Designing a minibinder against a Clostridium DUF6465 family protein

The target is a DUF6465 family protein from Clostridium, or possibly one domain of it.

Target sequence: MKSKICIQHDGKEVTSNQLLNMFREFWKQTGKKVKDVKNVNLYFVPSQNKCYWIASTFKGEEKGEFEV

Starting minibinder: GDDEDDDDDDLKFNIIVRYNGYAFPFNPNPDDDKDTVTFVVRLDGLTIRLELSKKDYRKVAKALKGAKSAEEYIIILIAALAALA

Structure prediction before any mutation:
Amino acid sequence: MKSKICIQHDGKEVTSNQLLNMFREFWKQTGKKVKDVKNVNLYFVPSQNKCYWIASTFKGEEKGEFEV
Amino acid sequence: GDDEDDDDDDLKFNIIVRYNGYAFPFNPNPDDDKDTVTFVVRLDGLTIRLELSKKDYRKVAKALKGAKSAEEYIIILIAALAALA
Repeated sequence: MKSKICIQHDGKEVTSNQLLNMFREFWKQTGKKVKDVKNVNLYFVPSQNKCYWIASTFKGEEKGEFEV
Repeated sequence: GDDEDDDDDDLKFNIIVRYNGYAFPFNPNPDDDKDTVTFVVRLDGLTIRLELSKKDYRKVAKALKGAKSAEEYIIILIAALAALA
């Protein structure tokens, strides 16, 4: 079962599913498969409308960010 | 391929919300708990709603009983959320 976390800030609402799906789309656009990711830490910064991420893969650790 | 994203539900993830110099950790993986409670965190300008198992809710609520100030509440809350992992 997926986590149900809802974050409300400055009139904007962002859910855990939205953040995870944004990561999945970002990851796929790099030509990679989500199945290669063992774990991802999503660092959401509401004041910046940004999410930073660290993904652990079978080939090592990758980092990035996306706008929320 | 419309079904491949559904098969990725096993992706393990954590969410850390960074706000006003604090980092709130959330570990979203209790499995299919049927008896969840909505726990609401209200900080100045930020509201977080999360669903917890009754067990986890009791752990957090017990820890927060000791809070004597708003700052102590936040510190205890962060520690309690981290311990749910």

All structures and binding effects described here come from prediction, and none has been measured.

The first candidate, N14V/D32W, is expected to bind about as well as the starting design and is not kept. Asn14, in the binder's first strand, pairs through its backbone with target Val40 and Leu42 and hydrogen-bonds to Asn41. Valine keeps the pairing but has no polar group for Asn41, which suggests that the backbone matters more here. In a binder loop, Trp32 only grazes target Lys4, where the aspartate had no steady partner.

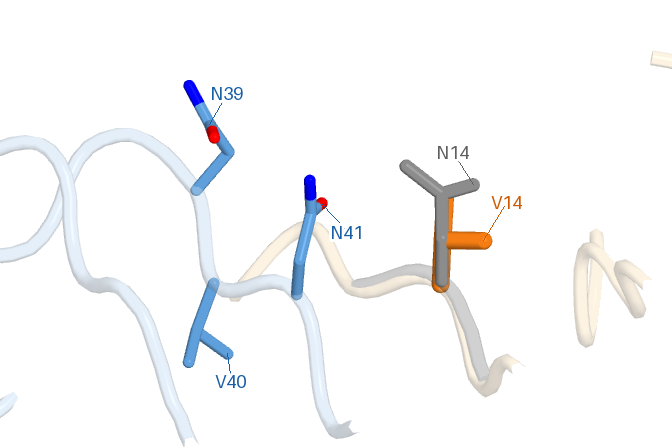
Binder mutation N14V beside target Asn39, Val40 and Asn41, with the old side chain in gray, the new one in orange and target residues in blue. Only one of the repeated predictions is pictured each time, with dashes for its possible hydrogen bonds; the text follows the consensus of the predictions, so the two can differ.

I16V/L46F is expected to hurt, and the starting design remains the running best. Binder Ile16 lies across target Asn41 and Tyr43; the shorter valine holds its backbone bonds and Tyr43 but loses Asn41. In the binder's fourth strand, Leu46 rests against target His9, whereas phenylalanine meets Ile7. Along that strand Leu50 gains target Ile5, while Ile48 loses Ile7 and Glu51 stops lying against Lys4. The ring may be unsettling this strand, though either mutation could be responsible.

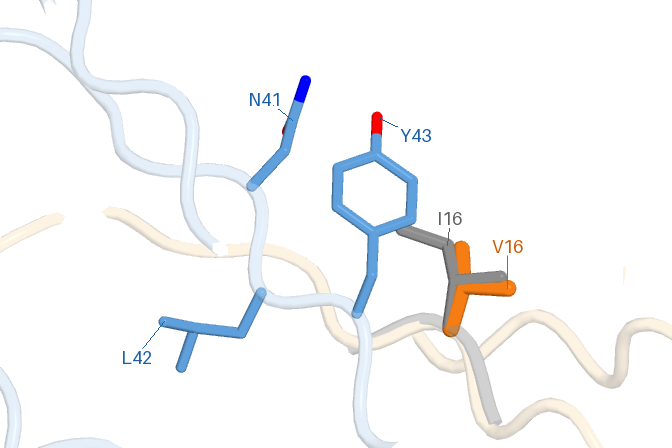
Binder mutation I16V with target Asn41, Leu42 and Tyr43.

With I16L/E51R, the design is expected to be a weaker binder, so both mutations are dropped. Leucine at binder position 16, like valine, keeps target Tyr43 and gives up Asn41, and neighboring Ile15 loses target Leu19. In the fourth strand, Arg51 retains the backbone bond to target Lys4 but not the glutamate's side-chain packing. Placing a positive charge beside that lysine is a plausible cost.

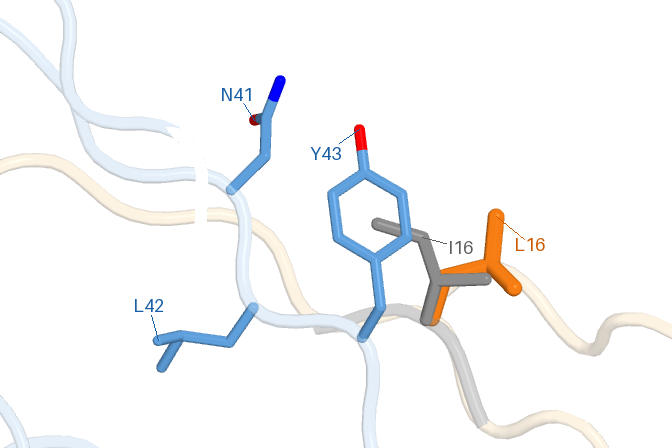
Binder mutation I16L with target Asn41, Leu42 and Tyr43.

K12H/D31F/R49I/L50A is expected to hurt severely and is discarded. No reliable complex emerges, so only the old contacts can guide us. Binder Lys12 and Arg49 make backbone bonds to target Val40 and Cys6, respectively, and loop residue Asp31 has no steady partner. Leu50 just reaches target Lys4 and Ile5. Cutting it to alanine could leave a gap in the binder's core or the interface, but the mutations cannot be separated.

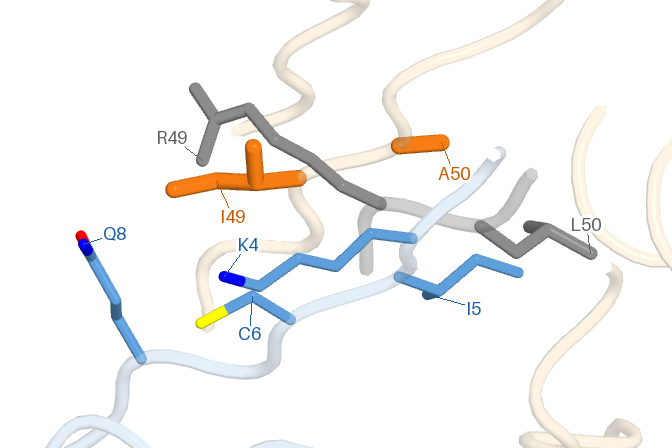
Binder mutations R49I and L50A with target Lys4, Ile5, Cys6 and Gln8.

The candidate carrying D8V/R49P is expected to be a far weaker binder and is set aside. It too lacks a dependable modelled complex. Asp8, in a binder loop, normally lies against target Val34 and makes a hydrogen bond involving the backbone with Arg24. The more obvious suspect is Pro49: proline has no amide hydrogen and fits poorly within a sheet, so it probably disrupts the pairing with target Cys6.

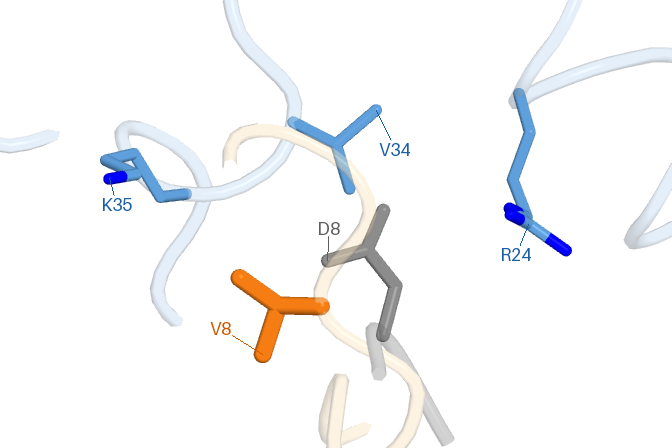
Binder mutation D8V with target Arg24, Val34 and Lys35.

For L11F/K12V, the expected effect on binding is about neutral, and the running best stands. Binder Leu11, just before the first strand, sits among target Leu20, Val34, Val37 and Val40. Phenylalanine keeps this hydrophobic patch and extends to Phe23. Val12 retains the lysine's backbone bond to target Val40, adds one to Lys38 and leans on Asn39. Binder Asp8 loses its bond to Arg24, which may offset those gains.

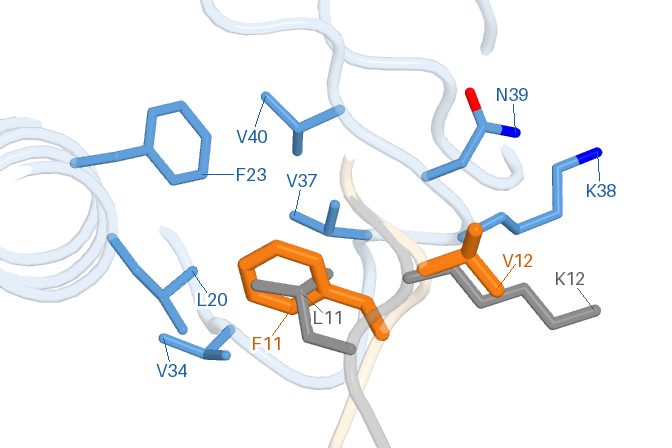
Binder mutations L11F and K12V with target Leu20, Phe23, Val34 and Val37 through Val40.

N14S/I15T/R18M/L46H is expected to hurt greatly and goes no further. The binder cannot be placed with confidence. In the running best, Asn14 and Arg18 pair with the target strand running from Val40 to Phe44, Ile15 nestles against target Ser16, Leu19 and Leu42, and Leu46 meets His9. Threonine and histidine put polar groups where hydrocarbon did the packing, a likely penalty, although no single mutation is isolated.

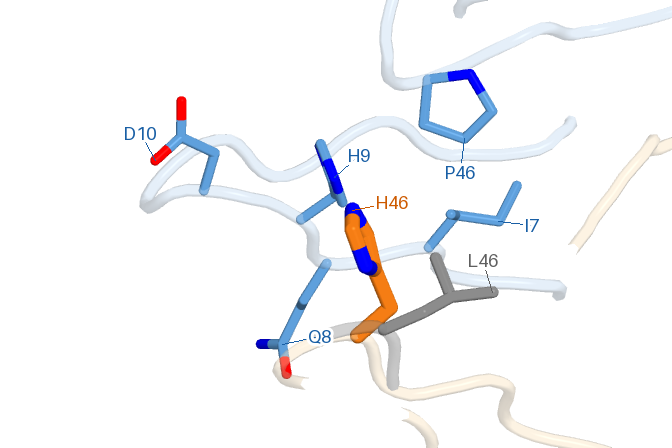
Binder mutation L46H, laid onto the earlier design's pose, with target Ile7, Gln8, His9, Asp10 and Pro46.

P28V/L50I is expected to give a stronger binder, and it becomes the running best. In the binder's second strand, Pro28 contacts target Ser3, whereas valine lies against Ser16 and Leu20 of a target helix. Ile50 turns leucine's marginal contact with target Ile5 into proper packing. Both new residues are β-branched and hydrophobic, so they probably suit the strands as well as these surfaces, though their shares are unknown. Binder Arg18 also gains target Tyr43, while Asp8 loses its Arg24 bond and Leu11 leaves Leu20.

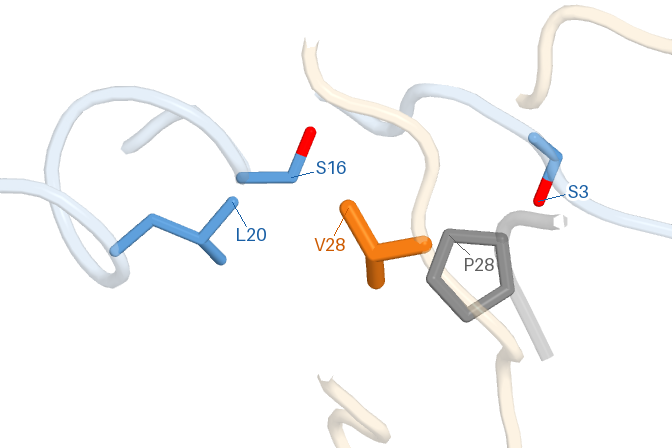
Binder mutation P28V with target Ser3, Ser16 and Leu20.

Adding N29A/P30V is expected to change binding little, and the pair is not retained. At the end of the binder's second strand, Asn29 only brushes target Lys2 and Ser3; alanine settles against both and forms a backbone bond with Ser3. Next door, valine replaces Pro30's packing against target Leu20 with glancing contacts, and binder Arg18 loses Tyr43. The gains and losses may simply cancel.

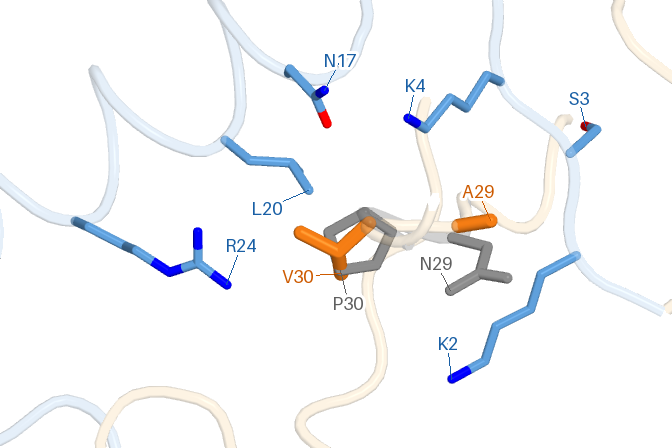
Binder mutations N29A and P30V with target Lys2, Ser3, Lys4, Asn17, Leu20 and Arg24.

K12R/E51Y is expected to bind much like the running best, which stays in place. Binder Arg12 adds a backbone bond to target Lys38 alongside the existing one to Val40, and Asn14 gains a hydrogen bond to Asn39. Tyr51 preserves both the glutamate's backbone bond and its packing with target Lys4. A negative charge therefore seems unnecessary here, perhaps because an aromatic ring can also lie along a lysine side chain.

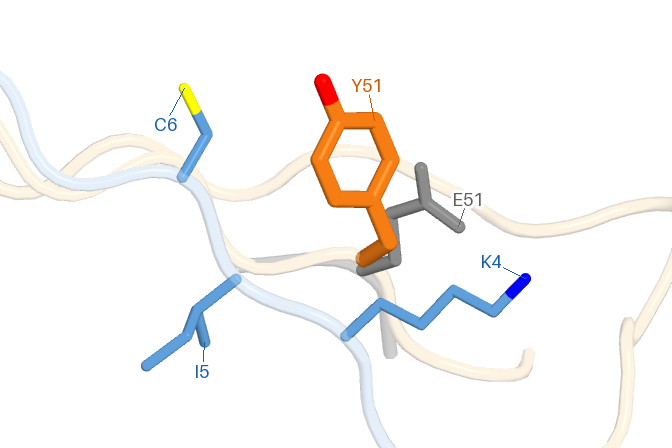
Binder mutation E51Y with target Lys4, Ile5 and Cys6.

L11Y/V17F is expected to make a much weaker binder and is left behind. Binder residue 11 shifts from target Val37 to Val34. In the first strand, Phe17 keeps valine's contacts with target Ile7 and Pro46 and adds Phe44, but binder Leu46 loses Pro46 and Arg18 loses Tyr43. The ring may crowd its neighbors, or the tyrosine hydroxyl may sit badly in a hydrophobic patch. The contacts alone do not explain so large a drop.

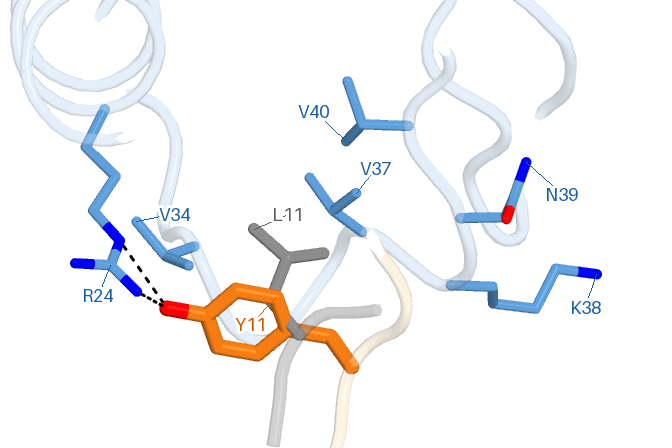
Binder mutation L11Y with target Arg24, Val34 and Val37 through Val40.

From K12E/I16M/N27Q/D32E, no clear change in binding is expected, and none of the mutations is carried forward. Binder Glu12 adds a hydrogen bond to target Asn39. Gln27 trades asparagine's packing against target Lys2 for a backbone bond to Ser3, while Glu32 loses the salt bridge that Asp32 now makes with Lys4. Met16 keeps target Tyr43 and loses Asn41, as valine and leucine did, so that loss alone may not explain their results.

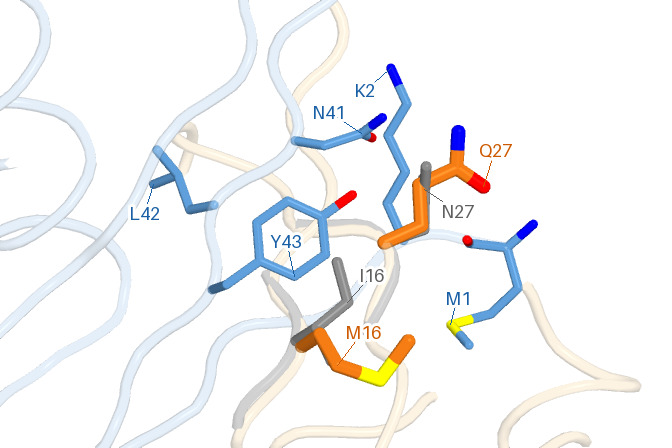
Binder mutations I16M and N27Q with target Met1, Lys2, Asn41, Leu42 and Tyr43.

G45T/S53W is expected neither to help nor to hurt appreciably, leaving the running best unchanged. Binder loop residue Gly45 only skims the target around His9, and threonine supplies a hydrogen bond to that histidine. Ser53, in the fourth strand, has no steady partner, but tryptophan reaches target Lys2. Binder Lys12 gains a backbone bond to Lys38 and Arg18 loses Tyr43. The new side-chain contacts may be too peripheral to count for much.

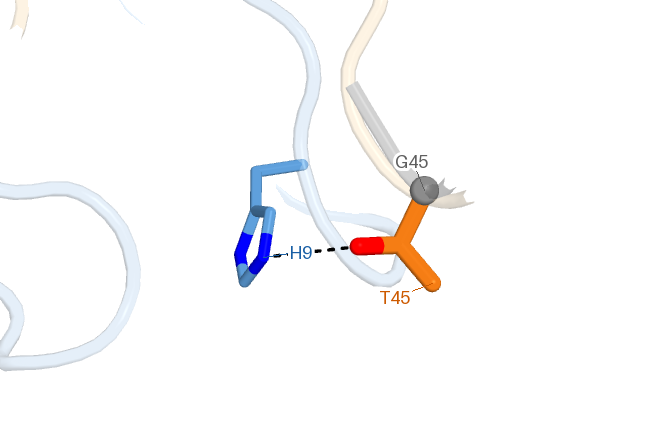
Binder mutation G45T with target His9.

The D8E/F13Y candidate is expected to be a comparable binder and is not adopted. Binder Asp8 by now only grazes target Arg24 and Val34; the longer glutamate lies against Val34 and forms a salt bridge with Lys28. In the first strand, Tyr13 keeps phenylalanine's contacts with target Leu20, Val40 and Leu42 but loses Phe23, which binder Leu11 picks up along with Leu20. The hydrophobic patch seems to be shared out differently without a net gain.

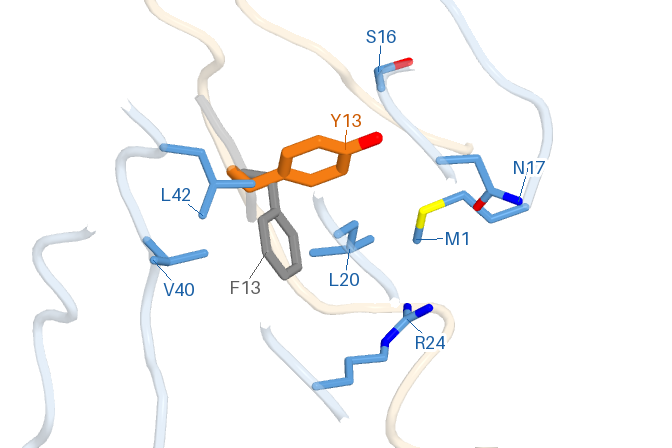
Binder mutation F13Y with target Ser16, Asn17, Leu20, Arg24, Val40 and Leu42.

R18I/N29D leaves expected binding roughly where it was, so it is not kept. Binder Ile18 maintains the backbone bond to target Phe44 and swaps arginine's packing against Tyr43 for Val45. Asp29 improves on asparagine's light touch, lying against target Lys2 and pairing with Ser3, much as alanine did. Binder Phe26 gains target Met1, and Leu46 loses Pro46. Position 18 appears to matter mainly through its backbone.

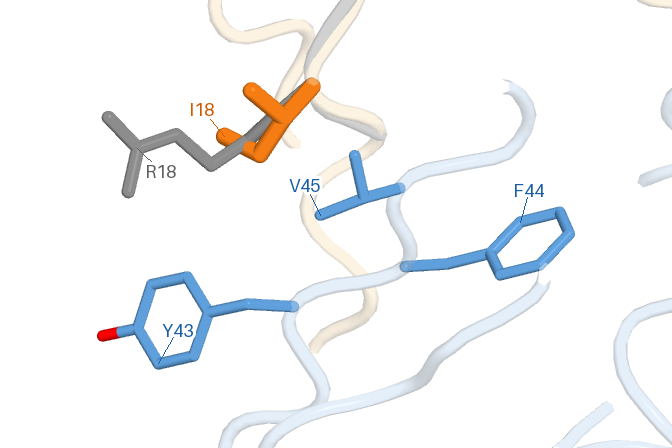
Binder mutation R18I with target Tyr43, Phe44 and Val45.

D7E/N29A/D32P/D33L is expected to help, and it takes over as the running best. Binder Glu7, like the aspartate, has no steady partner. Ala29 lies against target Lys2 and hydrogen-bonds through the backbone with Ser3 and Lys4. Pro32 gives up the Lys4 salt bridge, but Leu33 covers Lys2, Ser3 and Lys4, where aspartate made no lasting contact. Binder residues 11 to 13 also gain contacts. Leucine may suit the lysines' hydrocarbon stems and proline may stiffen the loop. Since N29A brought no gain alongside P30V, the credit stays with the combination.

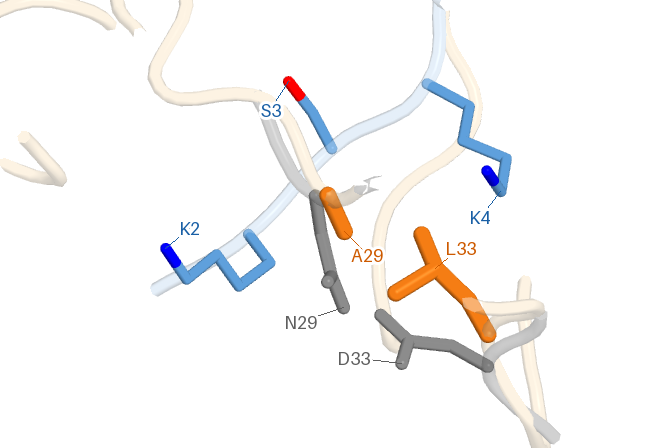
Binder mutations N29A and D33L with target Lys2, Ser3 and Lys4.

With I15Q/A29M/P30Y/L52G, a far weaker binder is expected, and the running best is retained. No trustworthy complex is predicted. Glutamine puts a polar amide where binder Ile15 meets target Leu19 and Leu42, echoing the threonine candidate. Methionine and tyrosine add bulk where Ala29 and Pro30 hydrogen-bond with target Lys4. Glycine removes Leu52's packing against target Ser3 and probably loosens the fourth strand. Any of these could contribute.

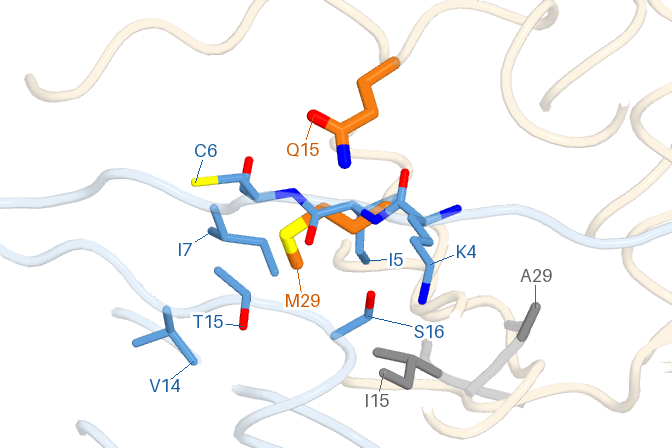
Binder mutations I15Q and A29M, laid onto the earlier design's pose, with target Lys4 through Ile7 and Val14 through Ser16.

The best design overall combines P28V/L50I with D7E/N29A/D32P/D33L. It is expected to be a stronger binder than the starting design, and its interface is modelled with confidence.

Final sequence: GDDEDDEDDDLKFNIIVRYNGYAFPFNVAPDPLKDTVTFVVRLDGLTIRIELSKKDYRKVAKALKGAKSAEEYIIILIAALAALA

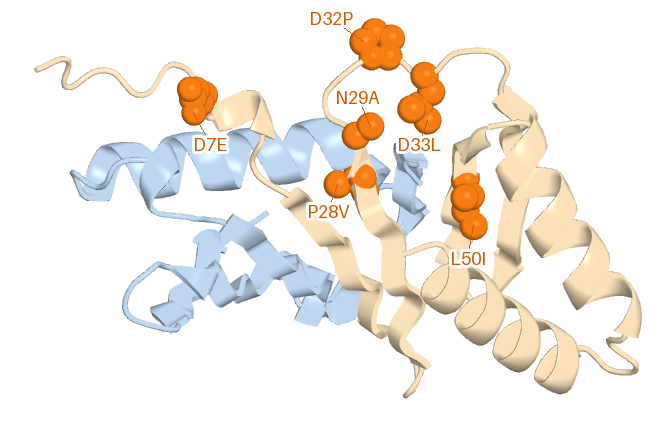
The final complex, with the target in pale blue, the binder in pale orange and side chains that differ from the start as orange spheres.

The predictions favor a binder that pairs with the edges of two target strands. Binder residues 12, 14, 16 and 18 follow target Lys38 to Phe44, and residues 47, 49 and 51 follow Gln8 to Lys4. Positions 12, 14, 18 and 51 accept some quite different side chains, while isoleucine at 16 and arginine at 49, which ends up in a salt bridge with target Glu13, are the safest choices.

Between these strands, the models favor moderately sized hydrophobic side chains: binder Ile15 against target Leu19 and Leu42, Val17 and Leu46 against Ile7 and Pro46, Val28 against Leu20, and Ile48 and Ile50 against Ile5. Aromatic rings fit at binder positions 13 and 26. At the target's N-terminus, the preferred arrangement has a small Ala29 close to the backbone, followed by Pro32 and a hydrophobic Leu33.

The changes to avoid, each seen only in combination, are polar residues at binder position 15, rings at 17 or 46, proline at 49, a positive charge at 51 and truncation at 50 or 52. Extra contacts at the rim often leave predicted binding unchanged, so preserving the strand pairing and the hydrophobic fit comes first.